# An antibody Fv against a bacterial plasmid stabilization protein

This site on a bacterial plasmid stabilization protein posed a problem of mixed chemistry. Its helices and strands set hydrophobic side chains among glutamates, lysines and arginine, so a binder had to cover nonpolar surface while accommodating charges of both signs.

Target sequence: MYEILLERQAEKDLKRLPPVIFARIISHLKGLAENPKPVGCRKIVGAEYDWRIRVGDYRIIYELDDKLHTVKVWRIKHRREAYR

Starting Fv: VH: QVQLVESGGGSVQPGRSLRLSCEASGFNFDFSILHWVRQPPGKGLEWVSSILIFEALTAYADSVKGRFTISRDNARNSLYLQMNSLRLEDTAFYYCAKGLSDRLALYSGLAYWGQGTLVTVSS VL: QSVLTQPPSASGTPGQRVTISCSGSSSNIGRRFVYWYQQLPGTAPKLLIYRNSERPSGVPDRFSGSRSGTSASLAISGLRSEDEADYYCAAHDSSDPLRLVFGTGTKVTVL

Modelled complex:
């Protein structure tokens, strides 16, 4: 069982989202609290602790701490921004 | 440093309306999940409603759904509870509350509470 | 609606250990962290235990919490007269982070 914590930049990312996308992102964050490694999750190449999941054209980038039972969300980015 | 101050309580007749306010300071109000919890005099705590940051995502206890509306005004650091069609069983102290983290946190419980405001519904 | 079940009262003499049970289900305690609140007479609740067993700063280590299955327990070791209060457990609903459920409350009396 996990708590979900959003870092400052992820909070700002959420604020920029259209309302319908915001609701979908919240729904997926609830899912991470149940299972922090859902089907389709990917470990980010070159990052030891960072993971991502896709939500439509967006990605949730998070760090998983199994000892503290915490999912720390770093970014919620549009896929085009993620190529930067 | 976190402060939550409720106001707007009072005595009203059944069927009437009342609006509670909670003024907040000492934390990042815009990114906090905020809650109303009530306690009838001499009785236990009952969760009433919660609201996510700047989105209309809300939840209500079944006993108040359709009658109460939670809202927030981030420009004024204020949380509200509009209570319509009040009943005798709505008599309680009403507290506003927030979790421990200064960040948006899901499933993190409650940590900071206001002093409460009394709502009395009587004929 | 959902409620966590606690004994209505518990008592002990100074120095004794008192325990308070909190019984829930797989839709709350079985899948979510448990929180405990102390409410002194005439005051607002105060966070006593979070994340099943963690103490916030300023809470003495004679307060301890645990969770097993769908139940939780608060223990007060070395009972003191200032511990006379109402105690409530709480947890989130397993499906909705905006929904919370409280225990029925336990009045602790120091004899």
């Amino acid at each position: 069982m996990y708590e979900i914590l959003l870092e400052r930049q992820a909070e700002k990312d959420l604020k920029r989202l259209p309302p319908v996308i915001f609701a979908r992102i919240i729904s997926h964050l609830k899912g991470l609290a149940e299972n922090p490694k859902p089907v389709g999750c990917r470990k980010i190449v070159g990052a030891e602790y960072d993971w991502r999941i896709r939500v439509g054209d967006y990605r949730i980038i998070y760090e998983l701490d199994d000892k503290l039972h915490t999912v720390k969300v770093w970014r919620i980015k549009h896929r085009r921004e993620a190529y930067r | 440093q976190v402060q939550l101050v409720e106001s707007g309580g009072g005595s009203v007749q059944p069927g009437r309306s009342l609006r509670l306010s909670c003024e907040a300071s000492g934390f990042n109000f815009d990114f906090s999940i905020l809650h109303w919890v009530r306690q009838p005099p001499g009785k236990g705590l009952e969760w009433v409603s919660s609201i996510l940051i700047f989105e209309a995502l809300t939840a209500y206890a079944d006993s108040v759904k359709g009658r109460f509306t939670i809202s927030r005004d981030n420009a004024r650091n204020s949380l509200y509870l509009q209570m319509n069609s009040l009943r005798l069983e709505d008599t309680a102290f009403y507290y506003c509350a927030k979790g421990l983290s200064d960040r948006l946190a899901l499933y993190s419980g409650l940590a900071y509470w206001g002093q409460g405001t009394l709502v009395t519904v009587s004929s | 609606q959902s409620v966590l079940t606690q004994p209505p009262s518990a008592s002990g003499t100074p120095g004794q250990r008192v325990t308070i049970s909190c019984s829930g289900s797989s839709s709350n305690i079985g899948r979510r962290f448990v929180y405990w609140y102390q409410q002194l007479p005439g005051t607002a609740p105060k966070l006593l235990i979070y994340r099943n067993s963690e103490r916030p700063s300023g809470v003495p280590d004679r307060f301890s919490g645990s969770r097993s299955g769908t139940s939780a327990s608060l223990a007060i070791s070395g009972l003191r007269s200032e511990d006379e209060a109402d105690y409530y457990c709480a947890a989130h609903d397993s499906s909705d982070p905006l929904r919370l459920v409280f225990g029925t409350g336990t009045k602790v009396t120091v004899l």

All structures and binding outcomes here were computed, and none was measured. Residues are numbered sequentially along each chain, and each round modified the baseline, the best design up to that point.

## Round 1: heavy Asp30→Glu

Heavy Asp30, in CDR-H1, had no steady contact with the target. With Asp30→Glu, predicted affinity climbed, and the variant became the baseline. The glutamate packed against target Lys15 and formed a salt bridge with it. One extra methylene probably brought the same charge within reach.

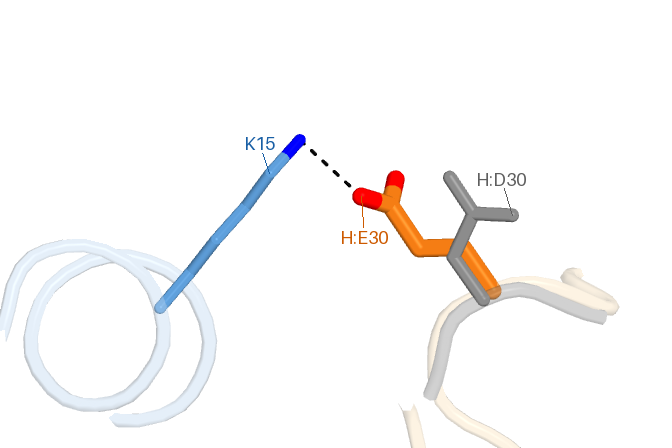
Heavy Asp30→Glu beside target Lys15, with the old side chain gray, the new one orange and target residues blue. Only one of the repeated predictions is pictured each time, with dashes for its possible hydrogen bonds; the discussion ignores those that don't recur across predictions.

## Round 2: heavy Glu30→Tyr + light Arg51→Thr

Heavy Glu30 held that new salt bridge, while light Arg51, in CDR-L2, paired with target Glu3 and hydrogen-bonded to the backbone of target Leu68. When both were replaced, modelled binding weakened sharply, and the baseline stood. The variant had no reliable pose from which to read contacts. Removing two charge pairs was a plausible cause, though their shares could not be separated.

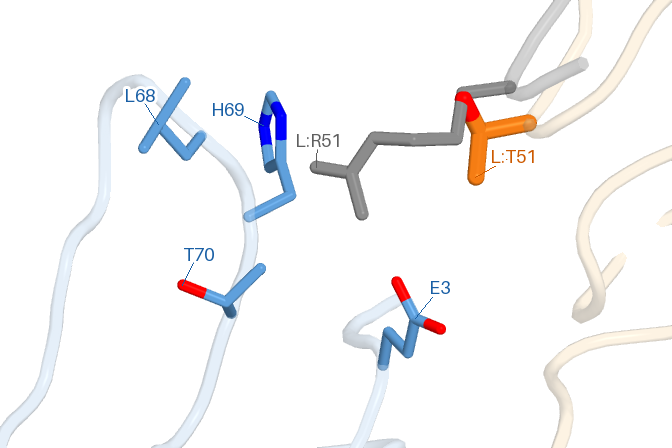
Light Arg51→Thr with target Glu3, Leu68, His69 and Thr70.

## Round 3: heavy Ser101→Asp + light Arg51→Ala

Heavy Ser101, in CDR-H3, only grazed target Leu5, and light Arg51 engaged target Glu3 and Leu68. The binding outlook for this pair was strongly negative, so it was dropped. Again the complex could not be placed with confidence. Two heavy losses now shared the removal of Arg51, which suggested that it mattered, although it was never changed alone.

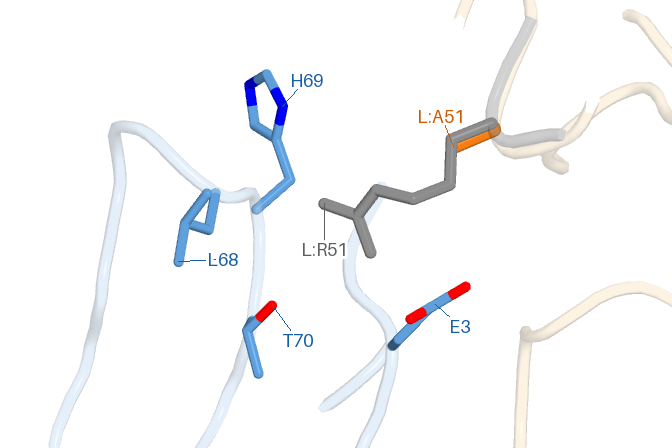
Light Arg51→Ala, laid onto the earlier design's pose, with target Glu3, Leu68, His69 and Thr70.

## Round 4: light Ser53→Asn

Light Ser53, also in CDR-L2, made no lasting target contact. The predicted effect of Ser53→Asn on engagement was negligible, and serine stayed. Asparagine found no partner either, as might be expected of a small polar exchange outside the contact surface.

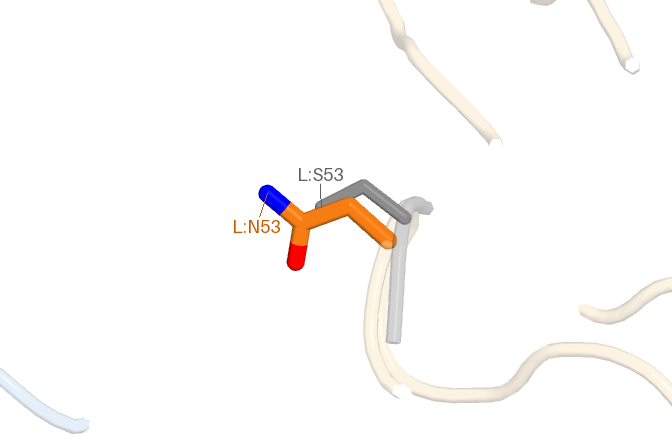
Light Ser53→Asn, with no target residue close enough to be drawn.

## Round 5: heavy Phe31→His + heavy Ser101→Val

Heavy Phe31, in CDR-H1, packed against target Glu11 and Lys15, while heavy Ser101 brushed target Leu5. The calculations indicated that these substitutions strongly disfavored complex formation, and neither was kept.

His31 hydrogen-bonded to target Arg8 and Glu11, and Val101 still scarcely reached Leu5. Meanwhile, heavy Glu30 lost its salt bridge to target Lys15. The new hydrogen bonds may have been poor compensation for the contacts around Lys15, but the valine could also have contributed.

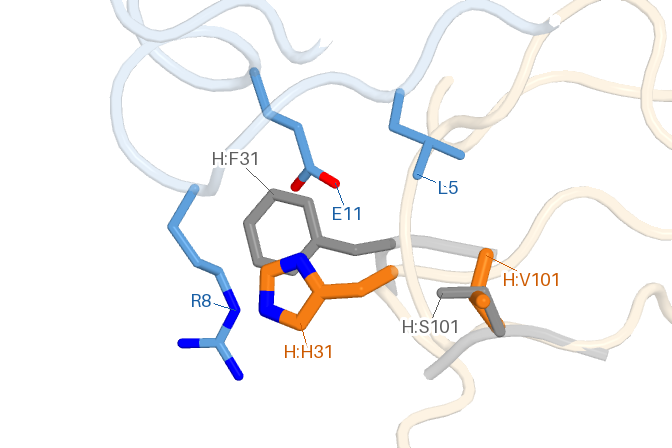
Heavy Phe31→His + Ser101→Val, with the old binder laid onto the new pose, near target Leu5, Arg8 and Glu11.

## Round 6: heavy Phe54→Leu

Heavy Phe54, in CDR-H2, lay against target Lys15 and Phe22. With leucine there, the binder was predicted to underperform the baseline, and phenylalanine was retained. Leu54 kept both contacts and added target Leu14, so the contacts did not explain the loss.

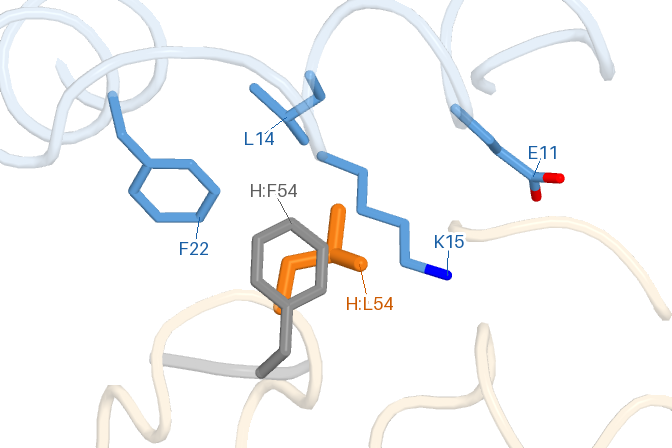
Heavy Phe54→Leu with target Glu11, Leu14, Lys15 and Phe22.

## Round 7: heavy Glu55→Arg + light Arg32→Ser

Heavy Glu55, in CDR-H2, had no consistent partner. Light Arg32, in CDR-L1, packed on target Met1 and formed a salt bridge with target Glu34. Where both substitutions were made, predicted affinity rose, and both entered the baseline.

Arg55 hydrogen-bonded to the backbone of target Leu14, Lys15 and Leu17 and packed on Phe22. Ser32 gave up the salt bridge and kept only marginal contact with Met1, while heavy Arg103 gained a salt bridge to target Glu11. Arginine suits the exposed carbonyls where a helix runs into a loop, which offered a possible explanation, but neither substitution was tested alone.

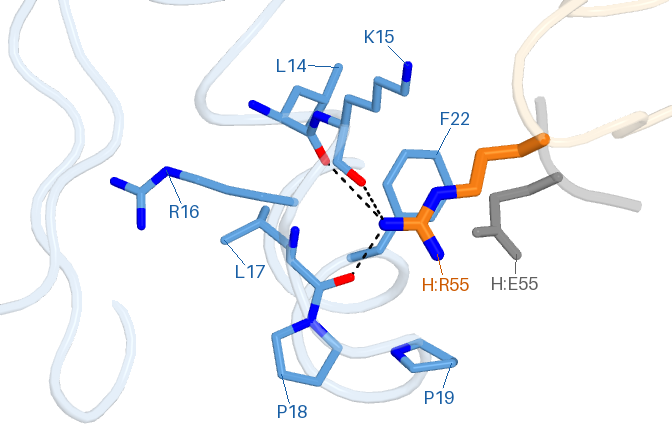
Heavy Glu55→Arg with the target stretch from Leu14 to Pro19 and target Phe22.

## Round 8: heavy Leu106→Ile

Heavy Leu106, in CDR-H3, packed on target Ile4 and Leu29 and made a main-chain hydrogen bond with the strand at Ile4. With isoleucine introduced, modelled binding stayed about the same, and leucine remained. Ile106 preserved all these contacts, although some others shifted elsewhere. The patch apparently accepted either branching pattern.

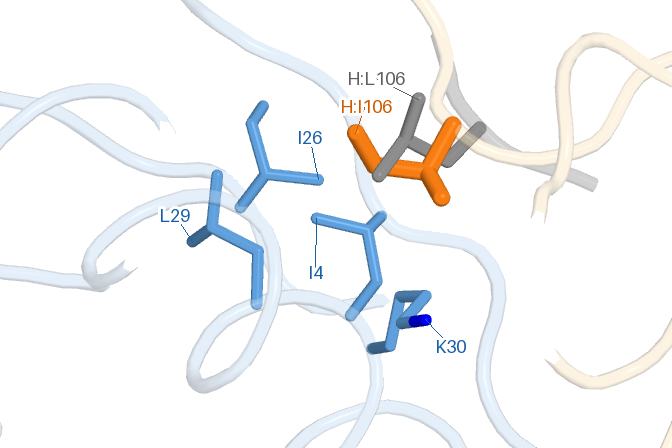
Heavy Leu106→Ile with target Ile4, Ile26, Leu29 and Lys30.

## Round 9: heavy Leu57→Val

Heavy Leu57, in CDR-H2, made only glancing contact with target Phe22. The binding outlook for Leu57→Val was neutral, leaving the baseline unchanged. Valine packed on Phe22, while heavy Arg55 lost its hydrogen bond to target Leu14. Either aliphatic side chain seemed adequate beside that ring.

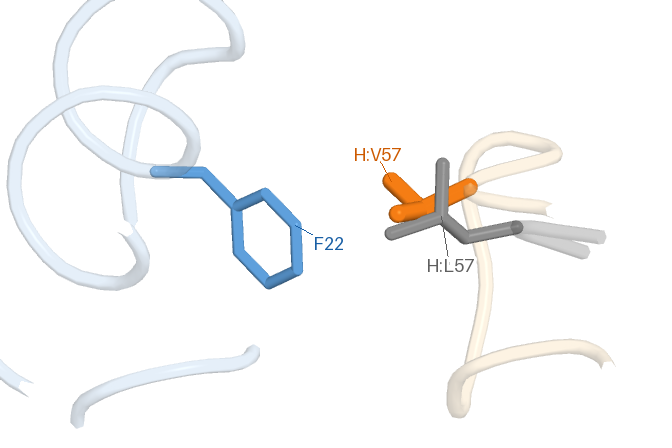
Heavy Leu57→Val beside target Phe22.

## Round 10: heavy Phe31→Tyr

Heavy Phe31 still rested on target Glu11 and Lys15. Predicted engagement with tyrosine was comparable to the baseline, so it was not adopted. Tyr31 kept both contacts and also reached target Lys12, while light Arg31 lost its salt bridge to target Glu34. The shared six-membered ring probably did the useful work against the aliphatic parts of these charged side chains.

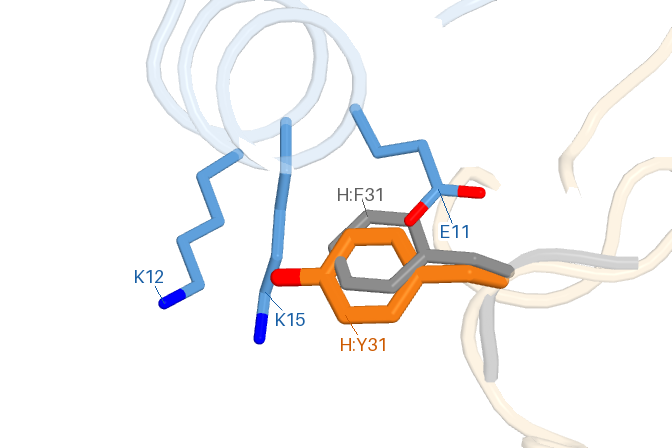
Heavy Phe31→Tyr with target Glu11, Lys12 and Lys15.

## Round 11: light Pro97→Phe

Light Pro97, in CDR-L3, packed on target Lys30. The calculations indicated that Pro97→Phe favored complex formation, and it was carried forward. Phenylalanine retained Lys30 and extended to target Ile26, one helical turn away, probably covering nonpolar surface that proline could not reach. Nearby, light Ser95 exchanged a hydrogen bond with target Lys30 for one with Glu34.

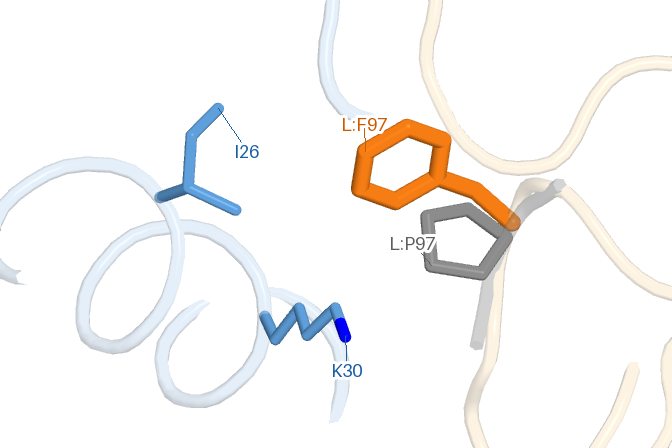
Light Pro97→Phe with target Ile26 and Lys30.

## Round 12: heavy Phe54→Leu

Heavy Phe54 now touched target Leu14, Lys15 and Phe22, in a baseline that had acquired heavy Arg55, light Ser32 and light Phe97 since round 6. This time the leucine variant was predicted to outbind the baseline, and it took over.

Leu54 packed on Leu14 and Lys15 but left Phe22, and heavy Arg103 gained packing on target Glu11. With neighboring Arg55 now lying on Phe22, the ring at position 54 may have become dispensable. That was only an inference, but the reversal showed that the same substitution could depend on its background.

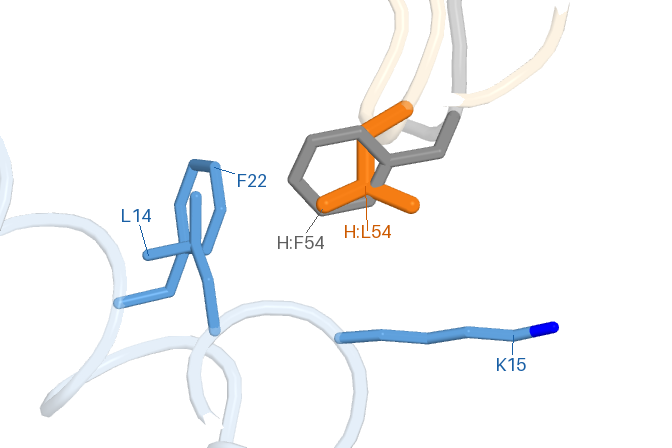
Heavy Phe54→Leu with target Leu14, Lys15 and Phe22.

## Round 13: heavy Leu54→Glu

Heavy Leu54 sat against target Leu14 and Lys15. With glutamate in its place, predicted affinity fell steeply, and leucine was kept. Glu54 made no steady contact, heavy Arg55 came off target Phe22, and heavy Arg103 lost its salt bridge to target Glu11. Despite the nearby lysine, this spot appeared to need a hydrophobic group, perhaps because a carboxylate is costly to strip of water.

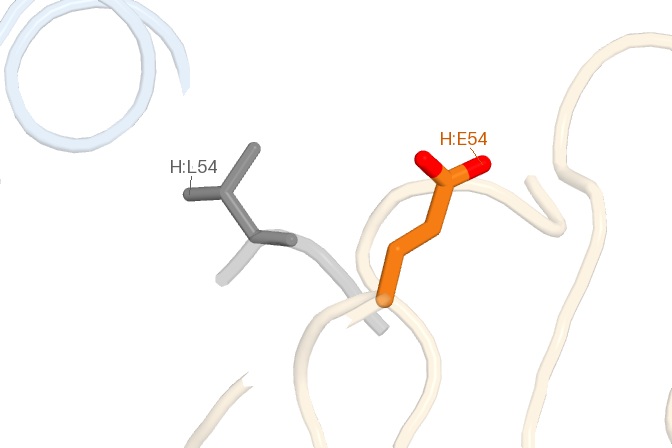
Heavy Leu54→Glu, with the old binder laid onto the new pose and no target residue close enough to be drawn.

## Round 14: heavy Tyr107→Gly

Heavy Tyr107, in CDR-H3, spanned target Met1, Lys30 and Ala33. When glycine was introduced, modelled binding weakened greatly, and the substitution was discarded. Only a faint contact with Met1 survived, although light Phe97 picked up Ala33. Losing the ring probably left a packing gap, and glycine may also have loosened the loop beside heavy Leu106.

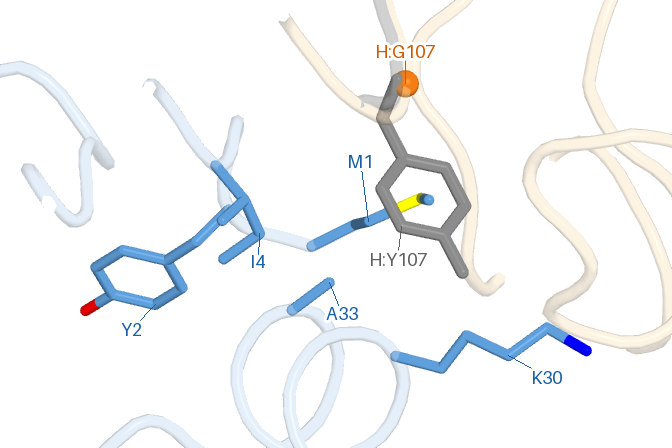
Heavy Tyr107→Gly with target Met1, Tyr2, Ile4, Lys30 and Ala33.

## Round 15: heavy Phe31→Ile + light Phe97→Lys

Heavy Phe31 packed on target Glu11 and Lys15, and light Phe97 on target Ile26 and Lys30. The binding outlook for replacing both was strongly negative, and the baseline held. Ile31 kept both its partners, whereas Lys97 lost Ile26 and brought a positive charge alongside Lys30. That mismatch was a plausible cause, but heavy Glu30 also lost packing on target Lys15, and the isoleucine could not be cleared.

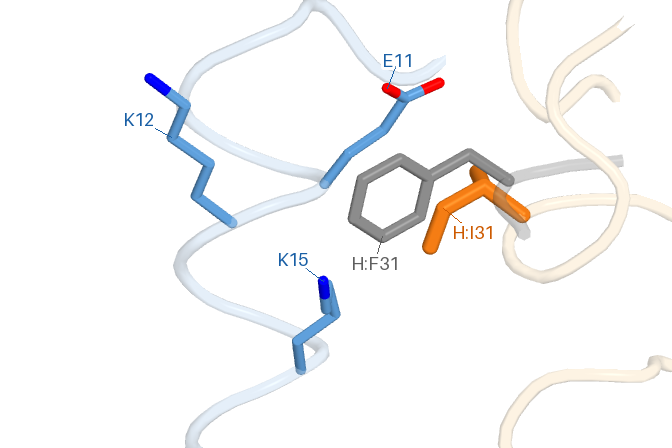
Heavy Phe31→Ile with target Glu11, Lys12 and Lys15.

## The resulting design

The best design came from round 12 and carried heavy Asp30→Glu + Phe54→Leu + Glu55→Arg and light Arg32→Ser + Pro97→Phe. Its predicted binding was far better than that of the starting Fv, and its interface was modelled with confidence.

Final Fv: VH: QVQLVESGGGSVQPGRSLRLSCEASGFNFEFSILHWVRQPPGKGLEWVSSILILRALTAYADSVKGRFTISRDNARNSLYLQMNSLRLEDTAFYYCAKGLSDRLALYSGLAYWGQGTLVTVSS VL: QSVLTQPPSASGTPGQRVTISCSGSSSNIGRSFVYWYQQLPGTAPKLLIYRNSERPSGVPDRFSGSRSGTSASLAISGLRSEDEADYYCAAHDSSDFLRLVFGTGTKVTVL

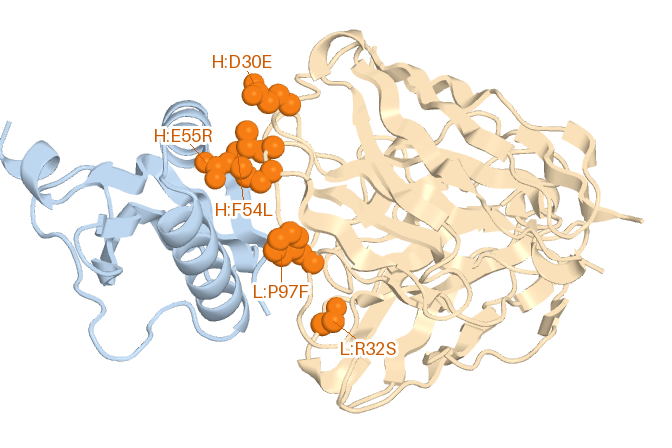
The whole final complex, with the target pale blue, the binder pale orange and side chains that differ from the start as orange spheres.

## What this target wants from a binder

The predictions favored a CDR-H3 that paired its backbone with target Ile4 and Leu6 through heavy Leu106 and Leu104, with leucine or isoleucine at 106 and the large ring of Tyr107 alongside. Hydrophobic coverage also came from phenylalanine or tyrosine at heavy 31, leucine or valine at heavy 57, and phenylalanine at light 97. Heavy 54 needed a nonpolar side chain, with leucine preferred only in the later background.

Among charged residues, the best model used long side chains with specific partners: heavy Glu30 for target Lys15, heavy Arg103 for Glu11, light Arg51 for Glu3, light Arg31 for Glu34, and heavy Arg55 for the target backbone at Lys15 and Leu17.

The predictions argued against glutamate at heavy 54 and glycine at heavy 107. Less certainly, because these came only in pairs, they also argued against removing light Arg51, putting lysine at light 97, or placing histidine or isoleucine at heavy 31.